A lone glutamate stands out among the largely hydrophobic side chains of a helical patch on the DUF6673 domain-containing protein from Thomasclavelia ramosa. That patch was the binding site for a nanobody, which was altered in a series of candidates, each built on the running best. All structures and outcomes here are predictions, with no laboratory measurement behind them.

Target sequence: MSLEELKKLYDIDFEDIDFLERYYNAYTKFNNRIKSIKKDGNVIEKLKKTCEYYRKFFDEIFGNGASNKLFGNKNNIRLLEETLMTLIQENERTNERMASRRMKVQPKNRAQRRNQK

Starting nanobody: QVQLVESGGGLVQPGGSLRLSCAASGFTIRNYAMSWVRQAPGEGFEWVSSILLSGVILDGDSAKGRFTTSRDDAKNTLYLQMSNLQPEDTGVYYCATGLTLNLNERPDSWGQGTQVTVSS

The predicted pose of the binder on its target:
């Protein structure tokens, strides 16, 4: 699911501290749940558990019922993982934008950048 | 530009081992599901294994008990450690982005492949 599609349904703002807190708390719980999946388990059982944990992750970020609103009753692992990738990439882009703005406000290192040419 | 480059193939005797590598550039493999597939001469593609974005590893019947999939995030590289190789493992091995459990559709990105030949 694209960022544009997600933003039609939910407020996504990695500069909002409340949103950021929900995101990292949910991500921590998600990683712990994933670690509990048996490594030598059946492929279908692993996929079902992974889908379940993705749905909990989105519900924890966007609120109860969010995974049903986003994905319906379908457990399409490709769609679930693409949607997580969209959030990760937006967080990374936000961090890069914030770092770039700080460099523009503090130009005292411009001489060092010229020496790298 | 997204690029995948497989390497580490070669000629081995039955029972031998190889480690295949897939070096990625233009994207970060940790943020994607990644798969190994293979193609024997004159045959269709066979799914070998996948690693999900979450880190969960899925093994096909051919990989179970013999092959180990891993990734090194620092090197941006996917690995397939193959052991106890047999003649039926002969083929071209590809890495791909995404899950390839349904091989009726080609993945969005494939490498060029690396040849594995198991022969006495």
């Amino acid at each position: 699911m694209s960022l544009e599609e997600l933003k039609k349904l939910y407020d996504i703002d990695f500069e909002d501290i409340d949103f950021l807190e929900r995101y990292y708390n949910a991500y921590t719980k998600f990683n712990n749940r994933i670690k509990s999946i048996k490594k030598d388990g059946n492929v279908i059982e692993k996929l079902k558990k992974t889908c379940e944990y993705y749905r909990k992750f989105f519900d924890e970020i966007f609120g109860n019922g969010a995974s049903n609103k986003l994905f319906g009753n379908k457990n399409n692992i490709r769609l679930l993982e693409e949607t997580l990738m969209t959030l990760i990439q937006e967080n990374e882009r936000t961090n890069e934008r914030m770092a770039s703005r700080r460099m523009k406000v503090q130009p005292k290192n411009r001489a060092q950048r010229r020496n790298q040419k | 530009q997204v690029q995948l480059v497989e390497s580490g193939g070669g000629l081995v005797q039955p029972g031998g081992s190889l480690r295949l590598s897939c070096a990625a550039s233009g994207f970060t493999i940790r943020n994607y599901a990644m798969s190994w597939v293979r193609q024997a001469p004159g045959e269709g593609f066979e799914w070998v294994s996948s690693i999900l974005l979450s880190g969960v590893i899925l093994d096909g019947d051919s990989a179970k008990g013999r092959f180990t999939t891993s990734r090194d995030d620092a090197k941006n590289t996917l690995y397939l450690q193959m052991s106890n190789l047999q003649p039926e493992d002969t083929g071209v091995y590809y890495c791909a982005t995404g899950l390839t459990l349904n091989l009726n559709e080609r993945p969005d990105s494939w490498g060029q492949g690396t040849q594995v030949t198991v022969s006495s």

Residues are numbered sequentially along each chain, not by an antibody scheme. In the starting model, CDR2 supplied most of the interface. The backbone of its Leu53 hydrogen-bonded to that glutamate, the target's Glu81, and the backbone of Ile57 to the target's Lys46. CDR1, CDR3 and the framework added nonpolar contacts.

## Candidate 1: R30W + L52F

The nanobody's Arg30 only grazed the target's Tyr27, while Leu52 rested against the target's Thr50 and Glu81. With aromatic rings at both positions, the design ranked far lower than the start. It could not be placed reliably on the target, so there were no new contacts to read. Crowding at position 52 is one possible reason.

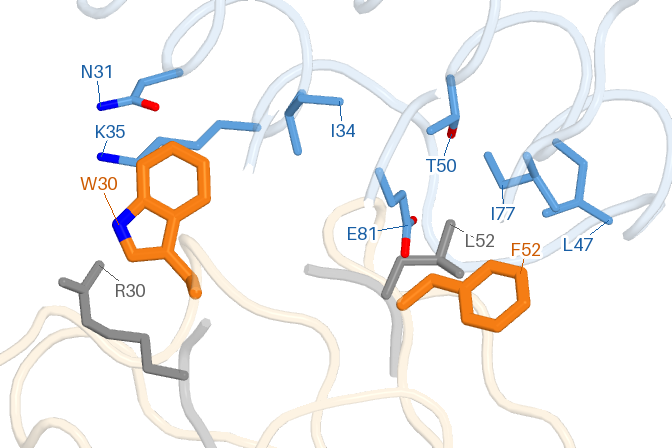
L52F and R30W, with old side chains in gray, new ones in orange and target residues, including Ile34, Thr50 and Glu81, in blue. Throughout, dashed lines are the polar contacts of just the one model drawn; the text follows the consensus of the predictions, so the two can differ.

## Candidate 2: Y32V + L58Y

Tyr32 in CDR1 leaned on the target's Met85, and Leu58 in CDR2 lay against the target's Val43, Lys46 and Leu47. The calculation strongly disfavored this pair and gave no dependable binding geometry. Valine may have been too short to reach the methionine, or tyrosine too bulky for the leucine's place.

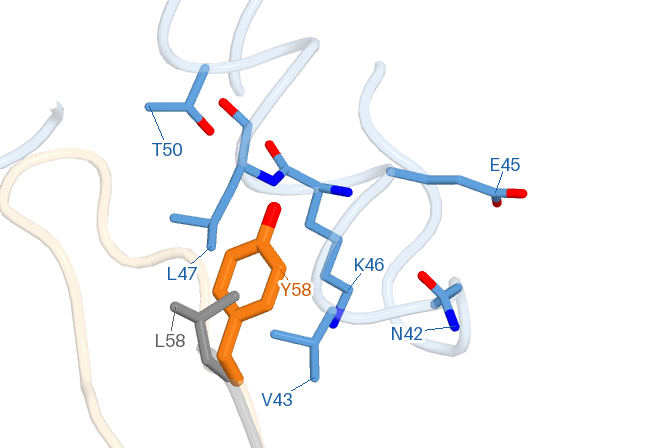
L58Y overlaid on the earlier pose, with the target's Val43, Lys46 and Leu47.

## Candidate 3: Y32G + L52N

These substitutions replaced the binder's Tyr32, which touched the target's Met85, and Leu52, which touched its Thr50 and Glu81. Predicted affinity decreased sharply, and the complex became uncertain. Glycine has no side chain and asparagine is polar, so both changes removed nonpolar surface that may have helped seat the nanobody.

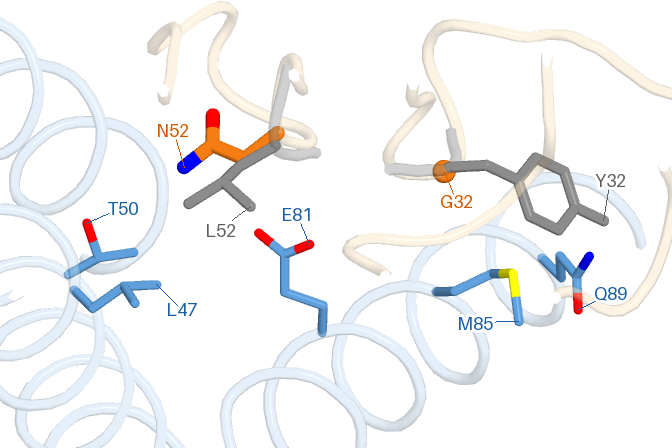
L52N and Y32G overlaid on the earlier pose, near the target's Thr50, Glu81 and Met85.

## Candidate 4: A33L + L58D

The binder's Ala33 just brushed the target's Glu81, and Leu58 covered the target's Val43, Lys46 and Leu47. This candidate was expected to be a much weaker binder, and no trustworthy complex emerged. Aspartate might in principle pair with the lysine, but burying its charge beside valine and leucine would probably be costly. The larger residue at 33 may also have contributed.

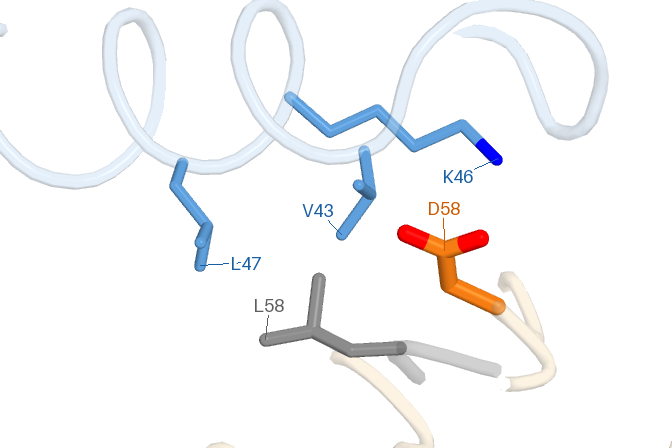
L58D beside the target's Val43, Lys46 and Leu47.

## Candidate 5: L53V + S54F

Besides its backbone hydrogen bond, the binder's Leu53 made side-chain contact with the target's Glu81 and Leu84. Neighboring Ser54 sat against the target's Phe30 and Ile34. The pair ranked far higher and became the running best, so both substitutions were carried forward.

Val53 kept the hydrogen bond and lay against the target's Glu81 and Met85. Phe54 reached into a hydrophobic pocket formed by the target's Phe30, Tyr54, Leu84, Met85 and Ile88. The binder's Asn31 took over from Tyr32 in touching Met85, and Leu52 loosened its hold on Thr50 and Glu81. The ring suited its surroundings, but the shorter valine could also have let the loop settle better, and this candidate could not separate the two.

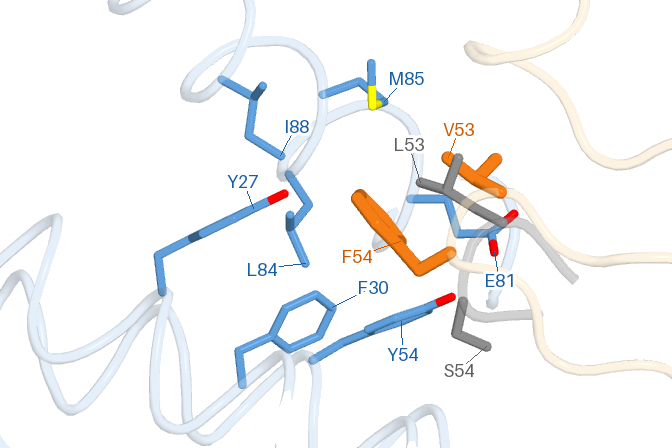
S54F and L53V among the target's Phe30, Tyr54, Glu81, Leu84, Met85 and Ile88.

## Candidate 6: I29L + F54A

The binder's Ile29 had no lasting contact with the target, whereas Phe54 occupied the hydrophobic pocket. Predicted affinity was essentially unchanged, and the running best stayed. Leu29 also remained off the interface. Ala54 touched the target's Phe30, Ile34 and Tyr54, and the binder's Leu52 regained contact with Thr50. The ring thus appeared dispensable, perhaps because the loop adjusted around a small residue.

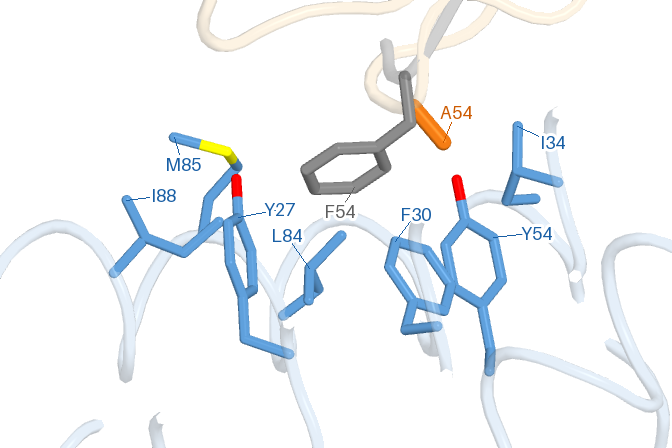
F54A with the target's Phe30, Ile34, Tyr54 and Leu84.

## Candidate 7: V56N + D108Y

In the running best, Val56 nestled against the target's Ile34 and Ile37, while Asp108 in CDR3 made no persistent contact. The design ranked much lower, with no well-defined placement. An amide is a poor partner for isoleucines, which could explain the loss, although an indirect effect through CDR3 was also possible.

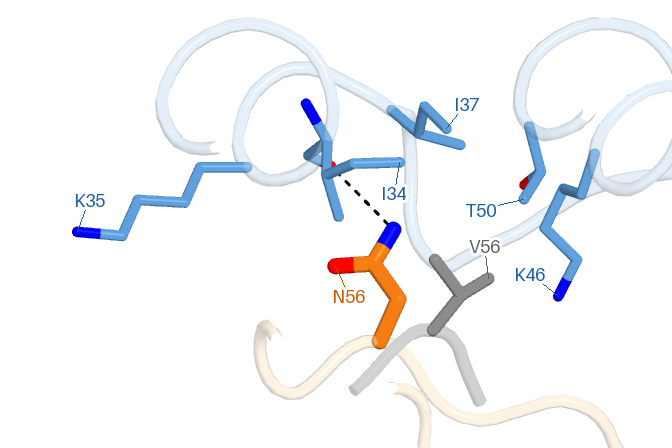
V56N near the target's Ile34 and Ile37.

## Candidate 8: R30K + F54I

The binder's Arg30 now skimmed the target's Glu92, and Phe54 sat in the pocket. The calculation disfavored this candidate by a wide margin. Lys30 made no stable contact, Ile54 touched the target's Phe30, Ile34 and Tyr54, and the binder's Leu99 met the target's Ile77. Alanine at 54 had touched the same residues without penalty, so the contacts did not explain the drop. Isoleucine's branching near the backbone may have strained the loop.

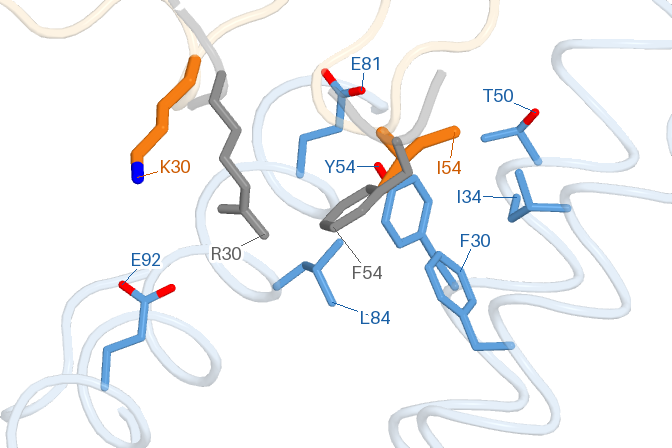
F54I and R30K, with the target's Phe30, Ile34, Tyr54 and Glu92.

## Candidate 9: F54Y + V56W

Here both the binder's pocket residue, Phe54, and Val56, against the target's Ile34 and Ile37, grew larger. A much weaker binder was expected, and the model settled on no clear pose. The added hydroxyl may have lacked room in the pocket, or tryptophan may have overfilled the valine's space.

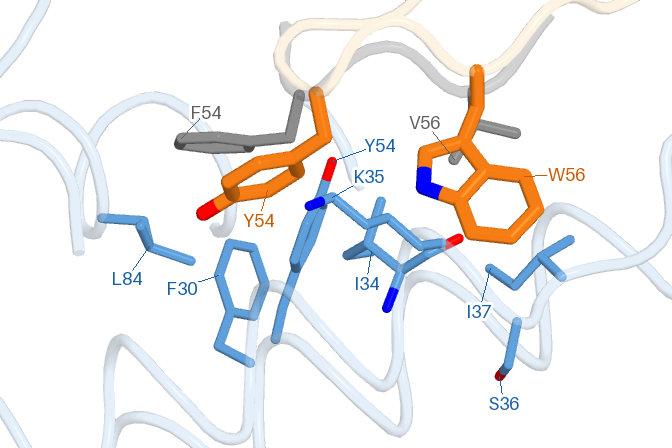
F54Y and V56W overlaid on the earlier pose, with the target's Phe30, Ile34, Ile37 and Tyr54.

## Candidate 10: N31F + L58Y

The binder's Asn31 touched the target's Met85, and Leu58 still lay on Val43, Lys46 and Leu47. Predicted affinity decreased steeply, leaving the docking uncertain. Tyrosine at 58 had now accompanied a large loss with different partners, which suggested a poor fit there without clearing Phe31.

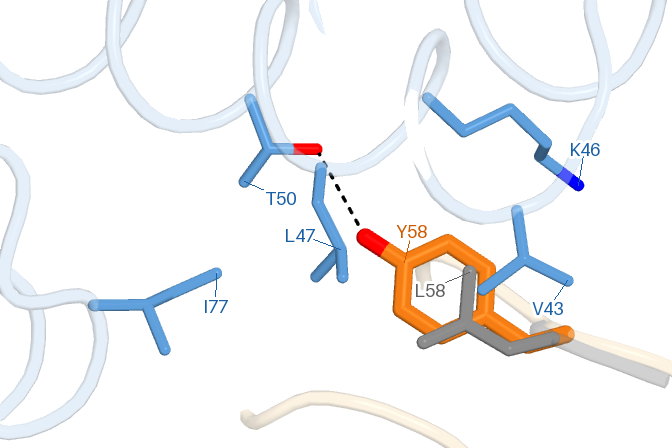
L58Y with the target's Val43, Lys46, Leu47 and Thr50.

## Candidate 11: V53F + V56I

The binder's Val53 lay against the target's Glu81 and Met85, and Val56 against its Ile34 and Ile37. Enlarging both produced a design that ranked far lower and had no reliable orientation on the target. A ring at 53 could have pushed the backbone away from its hydrogen bond to Glu81, though even the modest growth at 56 might have mattered.

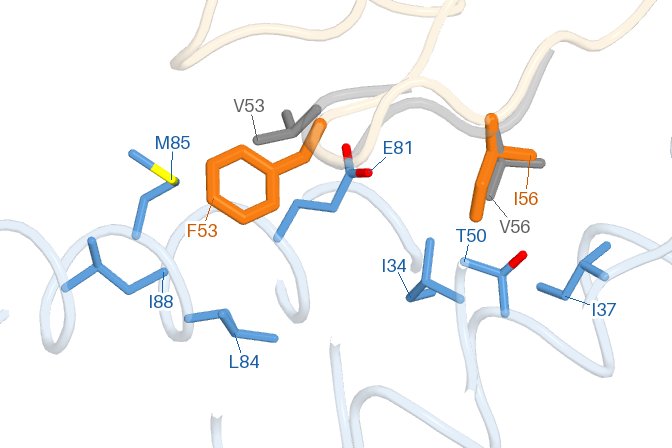
V53F and V56I overlaid on the earlier pose, near the target's Ile34, Ile37, Glu81 and Met85.

## Candidate 12: L52N + F54L

By now the binder's Leu52 made only glancing contact with the target's Leu47, Thr50, Tyr54, Ile77 and Glu81, while Phe54 filled the pocket. The combination was heavily disfavored by the calculation, and its binding mode was unresolved. As in candidate 3, asparagine at 52 may have brought a polar group into mostly nonpolar surroundings. Leucine's part at 54 remained unknown.

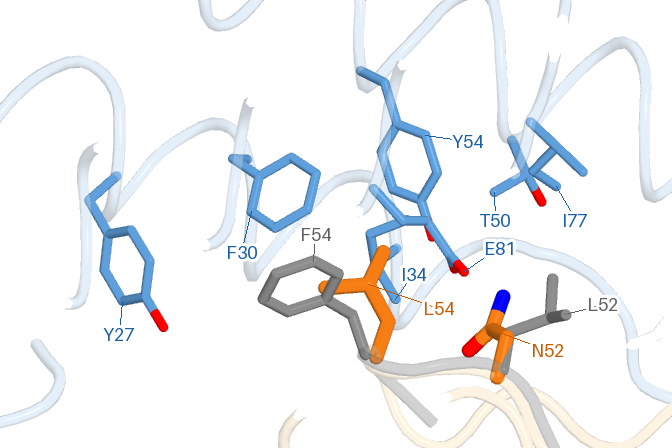
F54L and L52N overlaid on the earlier pose, with the target's Phe30, Thr50, Tyr54 and Ile77.

## Candidate 13: F54S + L101M

This candidate returned the binder's pocket residue, Phe54, to serine and replaced Leu101, which lightly touched the target's Val43 and Leu47. It ranked about level with the running best, which was retained.

Ser54 contacted the target's Phe30, Ile34 and Tyr54 and hydrogen-bonded to that tyrosine. The binder's Leu52 again rested on Thr50 and Glu81, and Met101 only brushed Val43. These contacts may have offset the missing ring. Since the start also had Ser54, the result pointed to L53V as an important part of the earlier gain, though Met101 prevented a clean comparison.

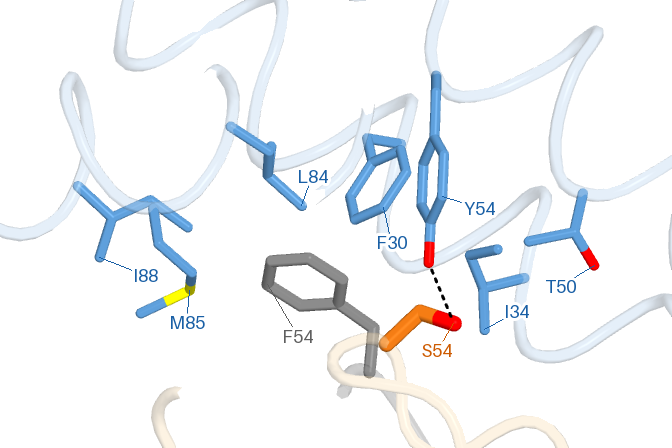
F54S beside the target's Phe30, Ile34 and Tyr54.

## Candidate 14: A33G + F54K

The binder's Ala33 was at the edge of contact with the target's Glu81, and Phe54 was in the pocket. Predicted affinity decreased greatly. Gly33 made no consistent contact. Lys54 hydrogen-bonded to the target's Tyr27 and Asn31 and ran along its Phe30, Ile34 and Leu84, while the binder's Leu52 regained Thr50. The new bonds may not have repaid the cost of a charge near nonpolar residues, and glycine could have loosened CDR1.

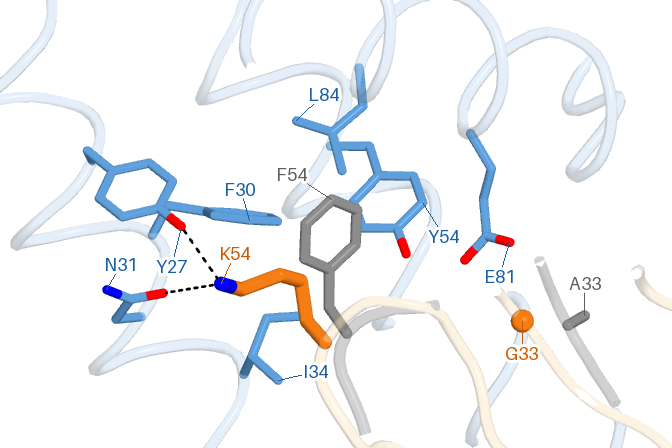
F54K and A33G, with the target's Tyr27, Phe30, Asn31, Ile34 and Glu81.

## Candidate 15: L52V + V56M

The binder's Leu52, loosely surrounded by target residues including Thr50 and Ile77, was shortened, and Val56, against the target's Ile34 and Ile37, was lengthened. The result was expected to be a far weaker binder, with no credible pose. Both replacements were hydrophobic, so shape probably mattered at one position or both.

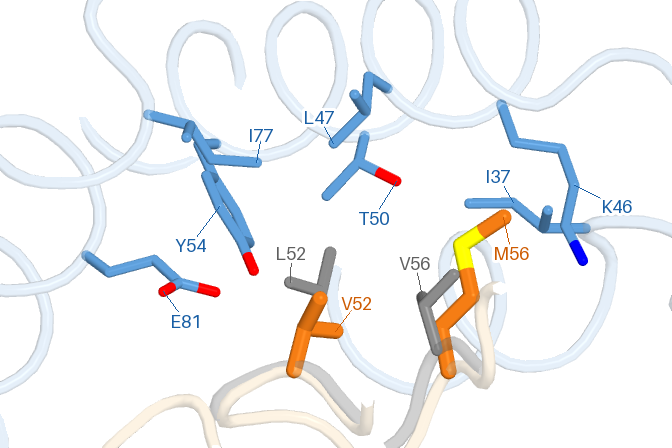
V56M and L52V overlaid on the earlier pose, near the target's Ile37, Thr50 and Ile77.

## Candidate 16: L52R + V56S

The same binder residues, Leu52 near the target's Thr50 and Glu81 and Val56 on its isoleucines, were made polar. The calculation strongly disfavored the pair and could not position the nanobody with confidence. Arginine may have been too large to make use of Glu81, and serine would offer the isoleucines little nonpolar surface.

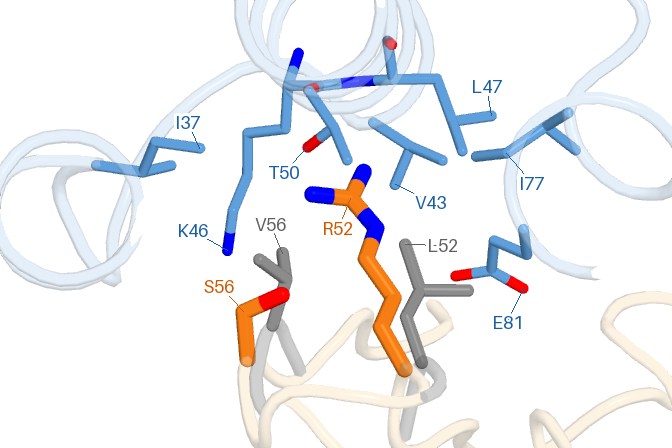
L52R and V56S overlaid on the earlier pose, with the target's Ile37, Thr50 and Glu81.

## Candidate 17: L58V + T100L

The binder's Leu58 rested on the target's Val43, Lys46 and Leu47, and Thr100 in CDR3 had no regular target contact. Predicted affinity increased, and this candidate became the running best.

Val58 kept the leucine's partners, while Leu100 stayed off the interface. The binder's Leu99 gained contact with the target's Leu47, and its Asn31 lost Met85. A smaller residue at 58 may have let CDR3 approach, or Leu100 may have reshaped that loop. Neither was tested alone.

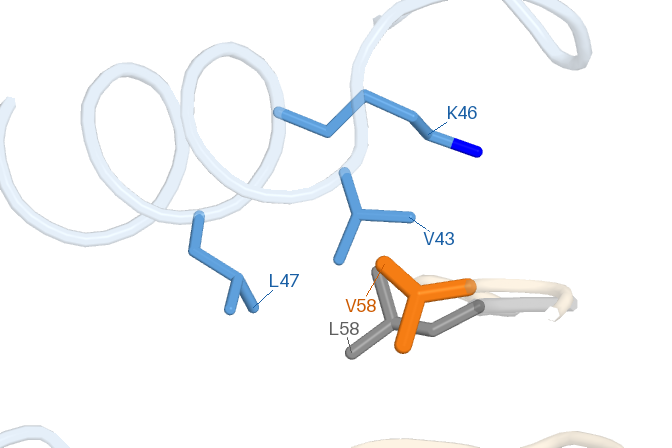
L58V against the target's Val43, Lys46 and Leu47.

## What the target wants

The best design overall was candidate 17, carrying L53V + S54F + L58V + T100L. It ranked far higher than the start, and its interface was predicted with confidence.

Final nanobody: QVQLVESGGGLVQPGGSLRLSCAASGFTIRNYAMSWVRQAPGEGFEWVSSILVFGVIVDGDSAKGRFTTSRDDAKNTLYLQMSNLQPEDTGVYYCATGLLLNLNERPDSWGQGTQVTVSS

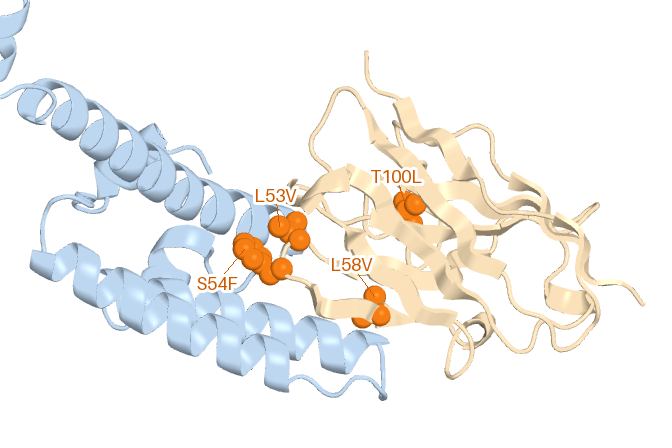
The whole final complex, with the target in pale blue, the nanobody in pale orange and side chains that differ from the start as orange spheres.

The predictions favored a compact, nonpolar CDR2 with backbone hydrogen bonds from Val53 to the target's Glu81 and from Ile57 to its Lys46. Valine suited binder position 53 beside the target's Met85, position 56 on Ile34, and position 58 on Val43, Lys46 and Leu47. Leucine was best kept at 52, near the target's Ile77. Around this core, the binder's Trp47, Leu99 and Leu101 covered the target's Val43 and Leu47, and its Lys64 hydrogen-bonded to the backbone of the target's Gly41.

Binder position 54 took phenylalanine in the final design, but candidates with alanine or serine did about as well. Those with isoleucine, leucine, tyrosine or lysine there did much worse.

Because substitutions came in pairs, the warnings are provisional. The predictions argued against aromatic rings at binder positions 52, 53, 56 and 58, and against polar or charged side chains at 52, 56 and 58. Every candidate that altered Leu52 or Val56, even conservatively, ranked far lower, so the calculations favored leaving both in place.